A minibinder against a Pseudomonadota 2-hydroxyacid dehydrogenase domain

The surface covered by the binder was an exposed strand of the target and the loops at either end of it, where free backbone groups lay among aromatic, small and charged side chains. The target was a D-isomer specific 2-hydroxyacid dehydrogenase catalytic domain-containing protein from Pseudomonadota, and the binder had 92 residues. All structures and outcomes here came from computation, with no assay behind them.

Target sequence: MYITVIDNARFPDTVEFPMLKAAKYGWQEYPQLTPEQIGENCWRTHIIITLGTELPAEVLAKLPMLKLVIEARAGLVDLETAVARGIAVSRMPEGLGCSHFCKEAVETIDDFMAGKVRHRLV

Starting binder: NPDVKTRGFNPEALKDNLRRLIANPGEDFTDEEFENFQDFLEVARNPASVSASDFEQLYDLLVELDRRHPSARSRELARKIREVRRILRRAQ

A model of the two together, with the target as the first chain:
Amino acid sequence: MYITVIDNARFPDTVEFPMLKAAKYGWQEYPQLTPEQIGENCWRTHIIITLGTELPAEVLAKLPMLKLVIEARAGLVDLETAVARGIAVSRMPEGLGCSHFCKEAVETIDDFMAGKVRHRLV
Amino acid sequence: NPDVKTRGFNPEALKDNLRRLIANPGEDFTDEEFENFQDFLEVARNPASVSASDFEQLYDLLVELDRRHPSARSRELARKIREVRRILRRAQ
């Protein structure tokens, strides 16, 4: 299972994502990816975490392995395309502090690996 | 790229796998657990991939498991972790 944080520069450097429960996983965090770089770096990615970067239809089209998007706020993911492709979208509760978001995101991924989708929007 | 953060293993989950096997002598590594440990040990040849403390704790648990409840899989992993430990000690 490959997880990519596409824009961790949107959170303070002191905030970190906790470890997943799984013993092994693929994890990459980028400060900020452009749409072109998303295609180049995420084409094998199963789970994207976006802290504020939009994922429009043309970007999602470059991501054949994508199964789940975790979005920090509403309006980042083209939901029509996600539904059409069977991509789950989990939107974190509004008003979370950055550390609380990171904890919730990791727990959402732990649930997803166990066959559950926490905070599922679609 | 030095700005990209990466990780691939949870050392506490790996330790918990070994603690379970030590406590339950009738059990062996699942195929997934065995593959995960083989992959971890290949990555652990690079000292930057895991903390020295986590590696030494995994070493102690795996050697204890192989001593107490030897199996084909525990023997193979114990052989590999001893080799990796020698590599890491020479790099110090």

The binder began with its first strand paired against target residues Y25 to E29. The following loop and first helix lay over target M19 to A23, while binder N36 and D39, in the second helix, met target K24. Each variant was made from the best design so far and compared with it. All mutations were in the binder.

Given A13Q, predicted binding to the target dropped. A13, in the binder's first helix, had rested against target A23, and the glutamine variant could not be placed with confidence. A methyl group probably suited this close approach better than a long polar side chain.

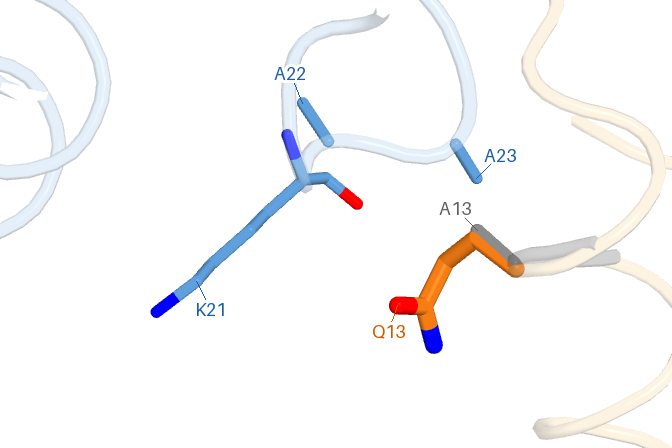
A13Q near target K21, A22 and A23, with the old side chain gray, the new one orange and target residues blue. Dashes in these pictures mark polar contacts in a single prediction; only those that persist from model to model count as bonds in the text.

R7N appeared to leave predicted affinity far lower. From the binder's strand, R7 had hydrogen-bonded to target Y25 and the backbone of F17 and P18, packed against F17, M19, Y25 and W27, and paired its backbone with W27. No reliable pose remained. Asparagine presumably could neither reach as far nor offer a useful contact in exchange.

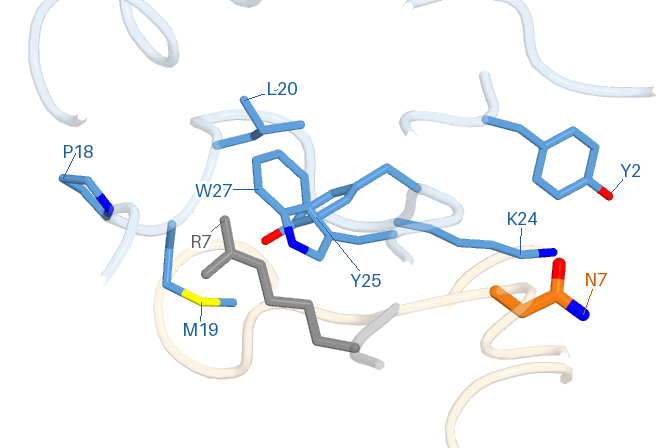
R7N, laid onto the earlier pose, among target P18, M19, Y25 and W27.

Once L14P was made, the binder was expected to grip much more loosely. L14 had touched target A23 from the first helix, and the variant's placement was uncertain. Proline lacks a backbone amide hydrogen, so it may have distorted the helix besides removing that contact.

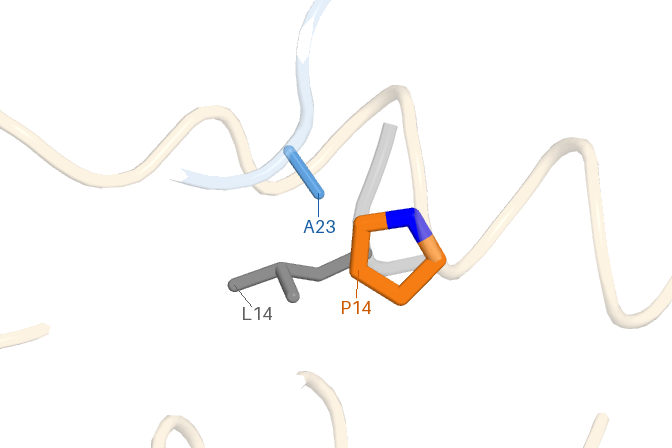
L14P beside target A23.

With F9I, modelled binding fell sharply. F9, on the binder's strand, had lain against target K24, and the isoleucine variant found no dependable arrangement. A flat ring can cover the hydrocarbon stem of a lysine, which a shorter, branched side chain perhaps did less well.

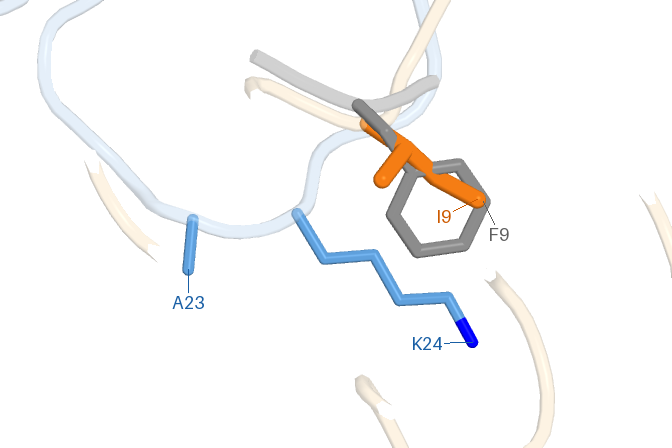
F9I beside target A23 and K24.

R79E seemed to leave predicted affinity where it was. Neither residue at this position in the binder's fourth helix kept up any contact with the target, which likely explained why a charge reversal mattered so little.

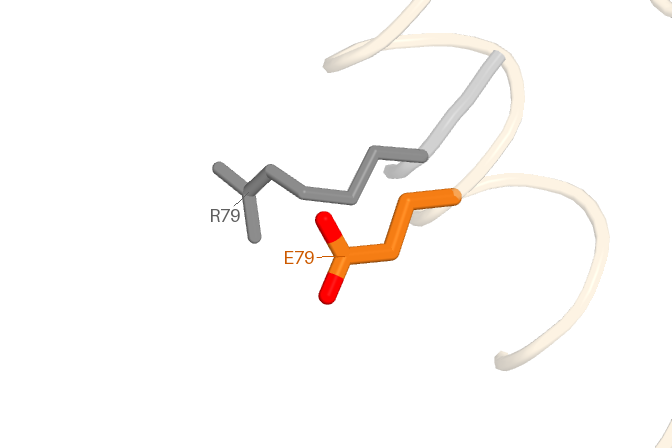
R79E, with no target residue close enough to be drawn.

After K5L, the computed grip was looser. K5, on the binder's strand, had packed against target E29 and hydrogen-bonded to it through the backbone. Leucine could in principle keep that bond, yet the pose became uncertain. A purely nonpolar side chain may have been a poorer neighbour for the glutamate.

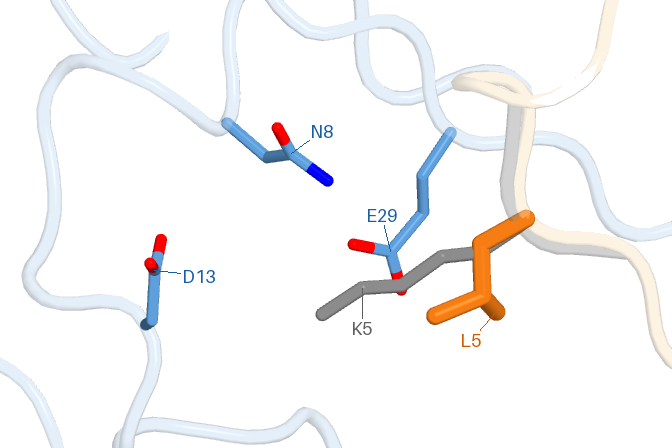
K5L near target N8, D13 and E29.

Given D3F, K5N and F9M together, predicted binding dropped steeply. These replaced the binder residues lying against target P31, E29 and K24, and no convincing pose emerged. Positions 5 and 9 had each already proved sensitive, but the loss could not be assigned to any one mutation.

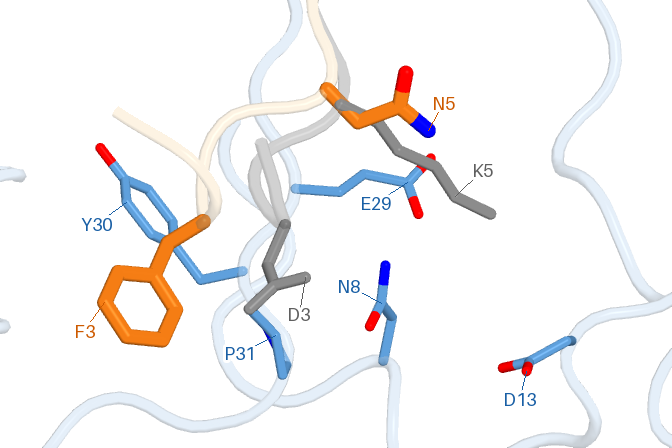
D3F and K5N near target E29, Y30 and P31.

V4L, G8F and F9E appeared to leave modelled affinity much lower. Binder V4 had packed against target Y30, G8 had paired with the backbone of target Y25, and F9 had covered target K24. The variant had no trustworthy placement. Although glutamate might have attracted the lysine, it also removed the ring at position 9, and the separate effects remained unknown.

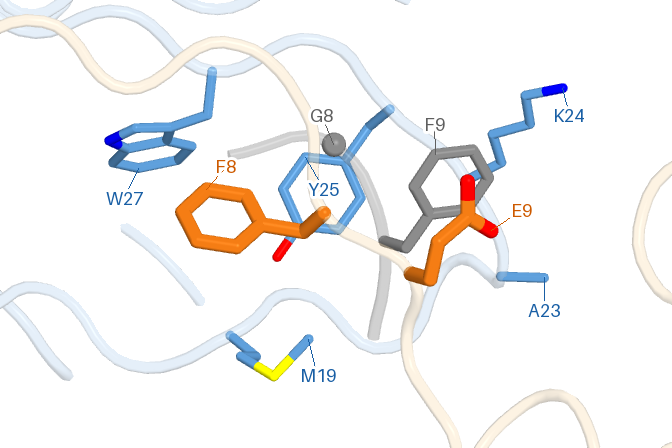
G8F and F9E near target M19, K24, Y25 and W27.

Once R7K, G8R and N10E were made, the binder was predicted to hold far more loosely. Its position on the target was unresolved. Lysine kept the charge of R7 but not its broad hydrogen-bonding head. Glutamate lacked the side-chain donor with which N10, in the loop after the strand, had probably bonded to the backbone of target L20. Either could have mattered, and the effect of G8R could not be separated out.

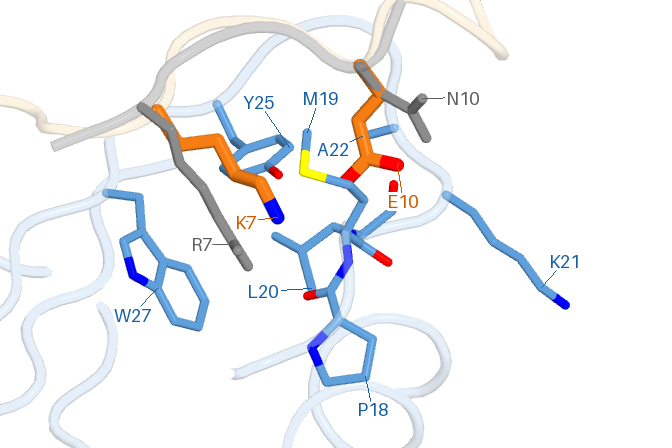
R7K and N10E, laid onto the earlier pose, near target M19, L20, Y25 and W27.

With N10Y, computed binding fell a long way. Besides its bond to target L20, binder N10 had packed against target M19 and paired its backbone with target A23. The tyrosine variant lacked a credible pose, suggesting that this turn needed a compact amide to meet the target's backbone.

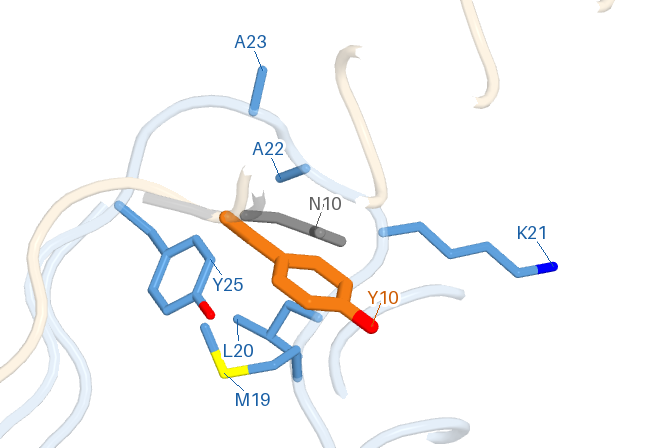
N10Y beside target M19, L20, A23 and Y25.

K5E seemed to leave predicted affinity far lower. It put a negative charge where the binder's lysine had lain against target E29, with target D13 also nearby. No pose could be trusted, and repulsion between the acids was a plausible reason why this fared worse than leucine.

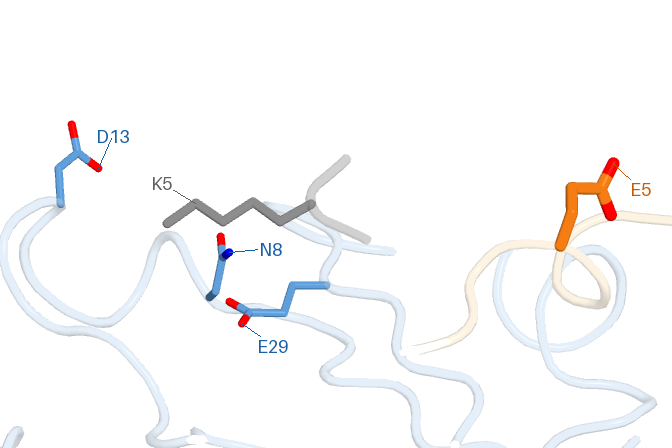
K5E, laid onto the earlier pose, near target N8, D13 and E29.

After G8R alone, the binder was expected to grip more tightly. R8 kept the glycine's backbone bond to target Y25, and binder N10 gained packing against target A23. The arginine also came close to the like charge of target K24, so the contacts did not fully explain the gain. Replacing a flexible glycine may have steadied the strand. This variant became the best design so far.

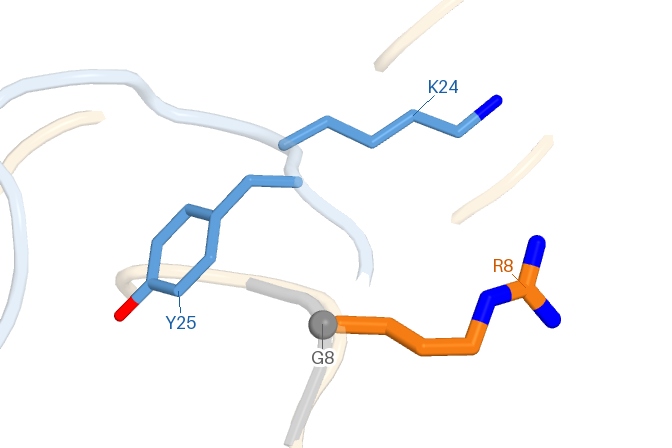
G8R beside target K24 and Y25.

Given K5Y, predicted binding stayed about level. The pose shifted, and the tyrosine left target E29 to pack against Y2, G26, W27 and Q28 and hydrogen-bond to Q28 and T45. Binder T6 now paired with target W27, and binder R8 lay against target Y25 and W27. Meanwhile binder D3 lost target P31, and binder R7 lost its bonds to target F17 and P18. Gains and losses apparently cancelled, and the mutation was not kept.

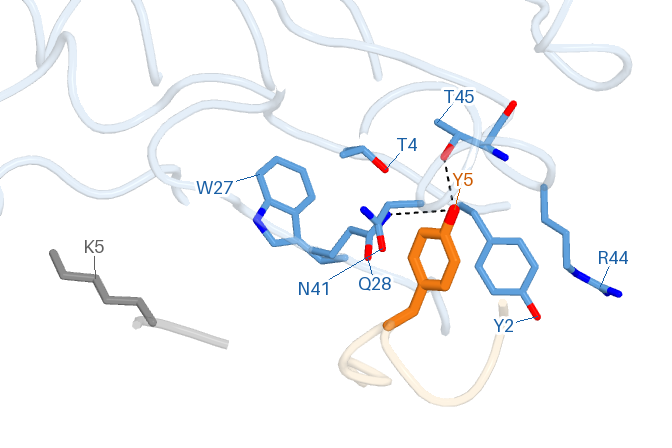
K5Y, with the old binder laid onto the new pose, among target Y2, W27, Q28 and T45.

F9H, N10H and A13N appeared to leave computed affinity much lower. They altered the binder's contacts with target M19, L20, A23 and K24 all at once, and the complex could not be modelled with confidence. The result agreed with the earlier single mutations at these positions without showing which mattered most.

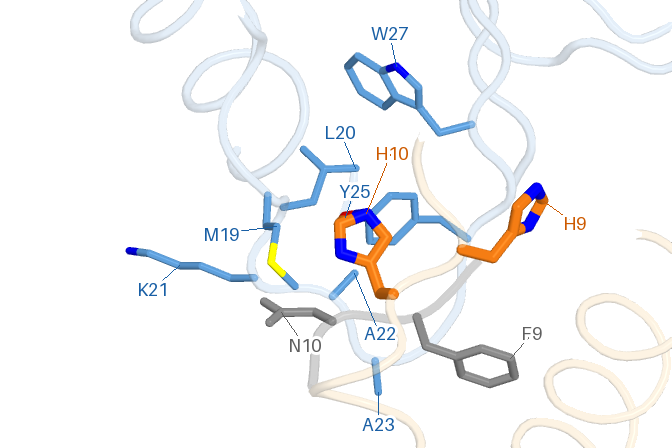
F9H and N10H near target M19, L20, A23 and Y25.

Once R7E, F9Y and N17V were made, the predicted grip loosened. In a shifted pose, E7 gave up the arginine's contacts and formed a salt bridge with target K24, which Y9 also packed against. V17, in the first helix, lost the asparagine's faint touch on target A23. Binder T6 paired with target W27 and binder R8 settled on target Y25 and W27, but binder D3, V4 and K5 lost their holds on target P31, Y30 and E29. The new salt bridge did not make the combination an improvement.

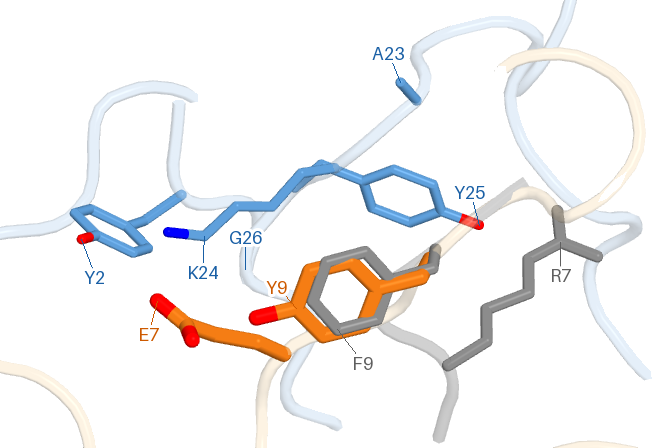
R7E and F9Y, with the old binder laid onto the new pose, near target Y2, K24 and Y25.

With R7I, modelled binding rose. The pose shifted in a similar way, and I7 packed against target K24 in place of the arginine's whole network. Binder T6 took over the pairing with target W27, binder R8 packed against target Y25, and binder K5 reached target Y2, while the old contacts with target E29, Y30 and P31 were lost. Isoleucine favors strands and could cover the lysine's stem, which probably suited this new alignment. R8, absent when R7N was tried, may have made the old network dispensable by taking over some of its packing. R7I joined G8R in the best design so far.

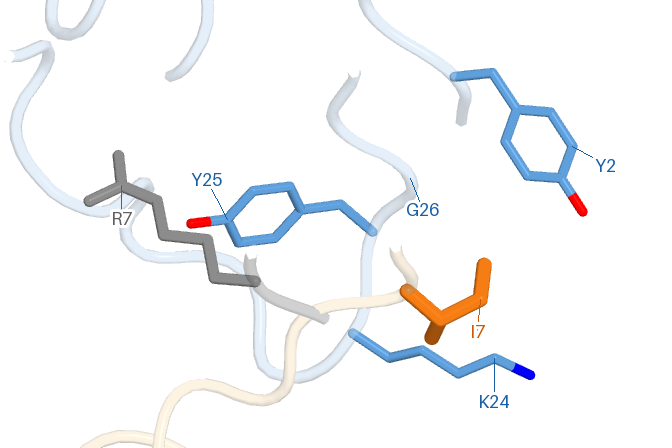
R7I, with the old binder laid onto the new pose, near target Y2, K24, Y25 and G26.

D3I, N36I and S74V seemed to leave predicted affinity higher. In the binder's opening loop, I3 traded the salt bridge that D3 had by then formed with target R44 for packing against target Y30 and P31. I36 lay against target K24 as the asparagine had, and position 74, in the fourth helix, stayed clear of the target. Binder N1 gained contacts with target N8 and A9, while binder K5 left target Y2 and binder L14 left target A23. Nonpolar cover for the tyrosine and proline rings was a plausible benefit, though no mutation was tested alone. All three were carried forward.

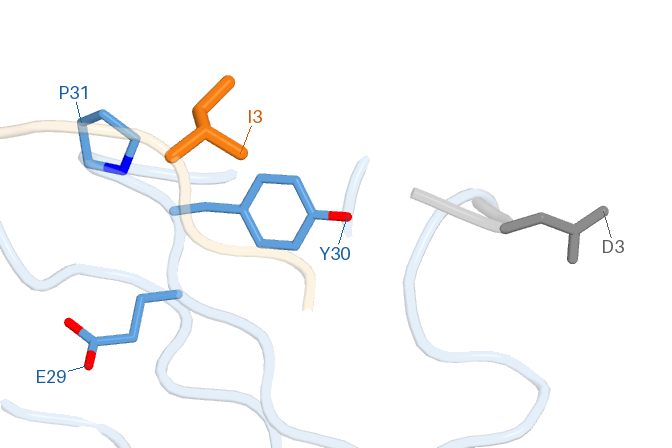
D3I, with the old binder laid onto the new pose, beside target E29, Y30 and P31.

After N1Q, V4P and R8F, the binder was expected to grip far more loosely. N1 had hydrogen-bonded to the backbone of target N8 and F11 and packed against N8, A9 and D13, whereas Q1 only grazed target Y30. V4 had paired with target E29, but P4, lacking an amide hydrogen, merely brushed target Q28. F8 kept the arginine's contacts with target Y25 and W27 but not M19. Binder P2 lost its bond to target N8, and binder I3 lost target P31. The binder's tip seemed to have peeled away, though no single mutation could be blamed.

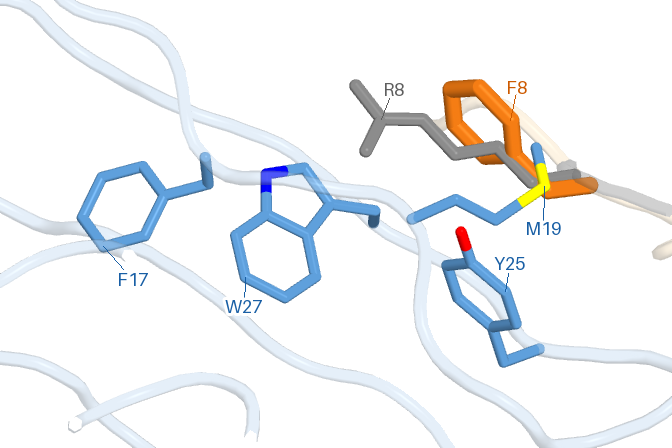
R8F among target F17, M19, Y25 and W27.

The best design overall carried D3I, R7I, G8R, N36I and S74V. It was predicted to bind far better than the starting binder, with a confidently modelled interface.

Final binder: NPIVKTIRFNPEALKDNLRRLIANPGEDFTDEEFEIFQDFLEVARNPASVSASDFEQLYDLLVELDRRHPSARVRELARKIREVRRILRRAQ

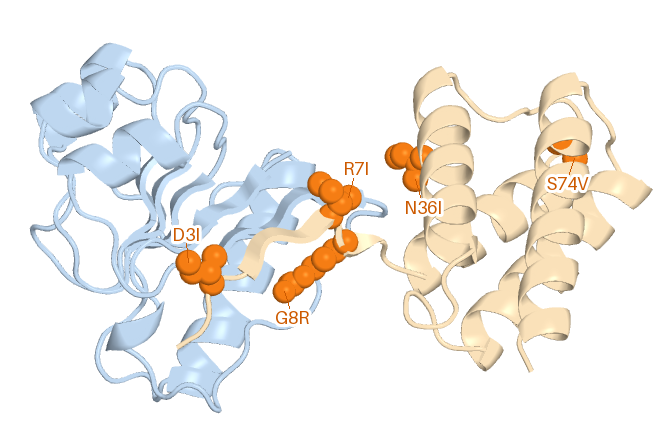
The final complex, with the target pale blue, the binder pale orange and the side chains that differ from the start as orange spheres.

The predictions favored a binder that extended the target's sheet, with the backbones of binder V4, T6, R8 and N10 paired to target E29, W27, Y25 and A23. On one face, they favored a long side chain at binder position 8, with arginine lying across target M19, Y25 and W27. On the other, they favored nonpolar cover for target K24 from binder I7 and the ring of F9, accompanied by I36 and a salt bridge from D39. At one end of the strand, a compact amide at binder position 10 and a small residue at 13 suited the loop from target M19 to A23. At the other, the best model had a hydrophobic residue at binder position 3 against target Y30 and P31, with binder N1 and P2 bonded to target N8.

The predictions argued against proline in the first helix and probably in the pairing strand, against larger residues at positions 10 and 13, and against giving up the phenylalanine at 9. Glutamate or leucine at position 5 was unfavorable while it faced target E29, and the remote charge change at 79 brought nothing. They also favored judging each side chain within its strand alignment, since even the well-connected R7 could be replaced when the strand settled differently.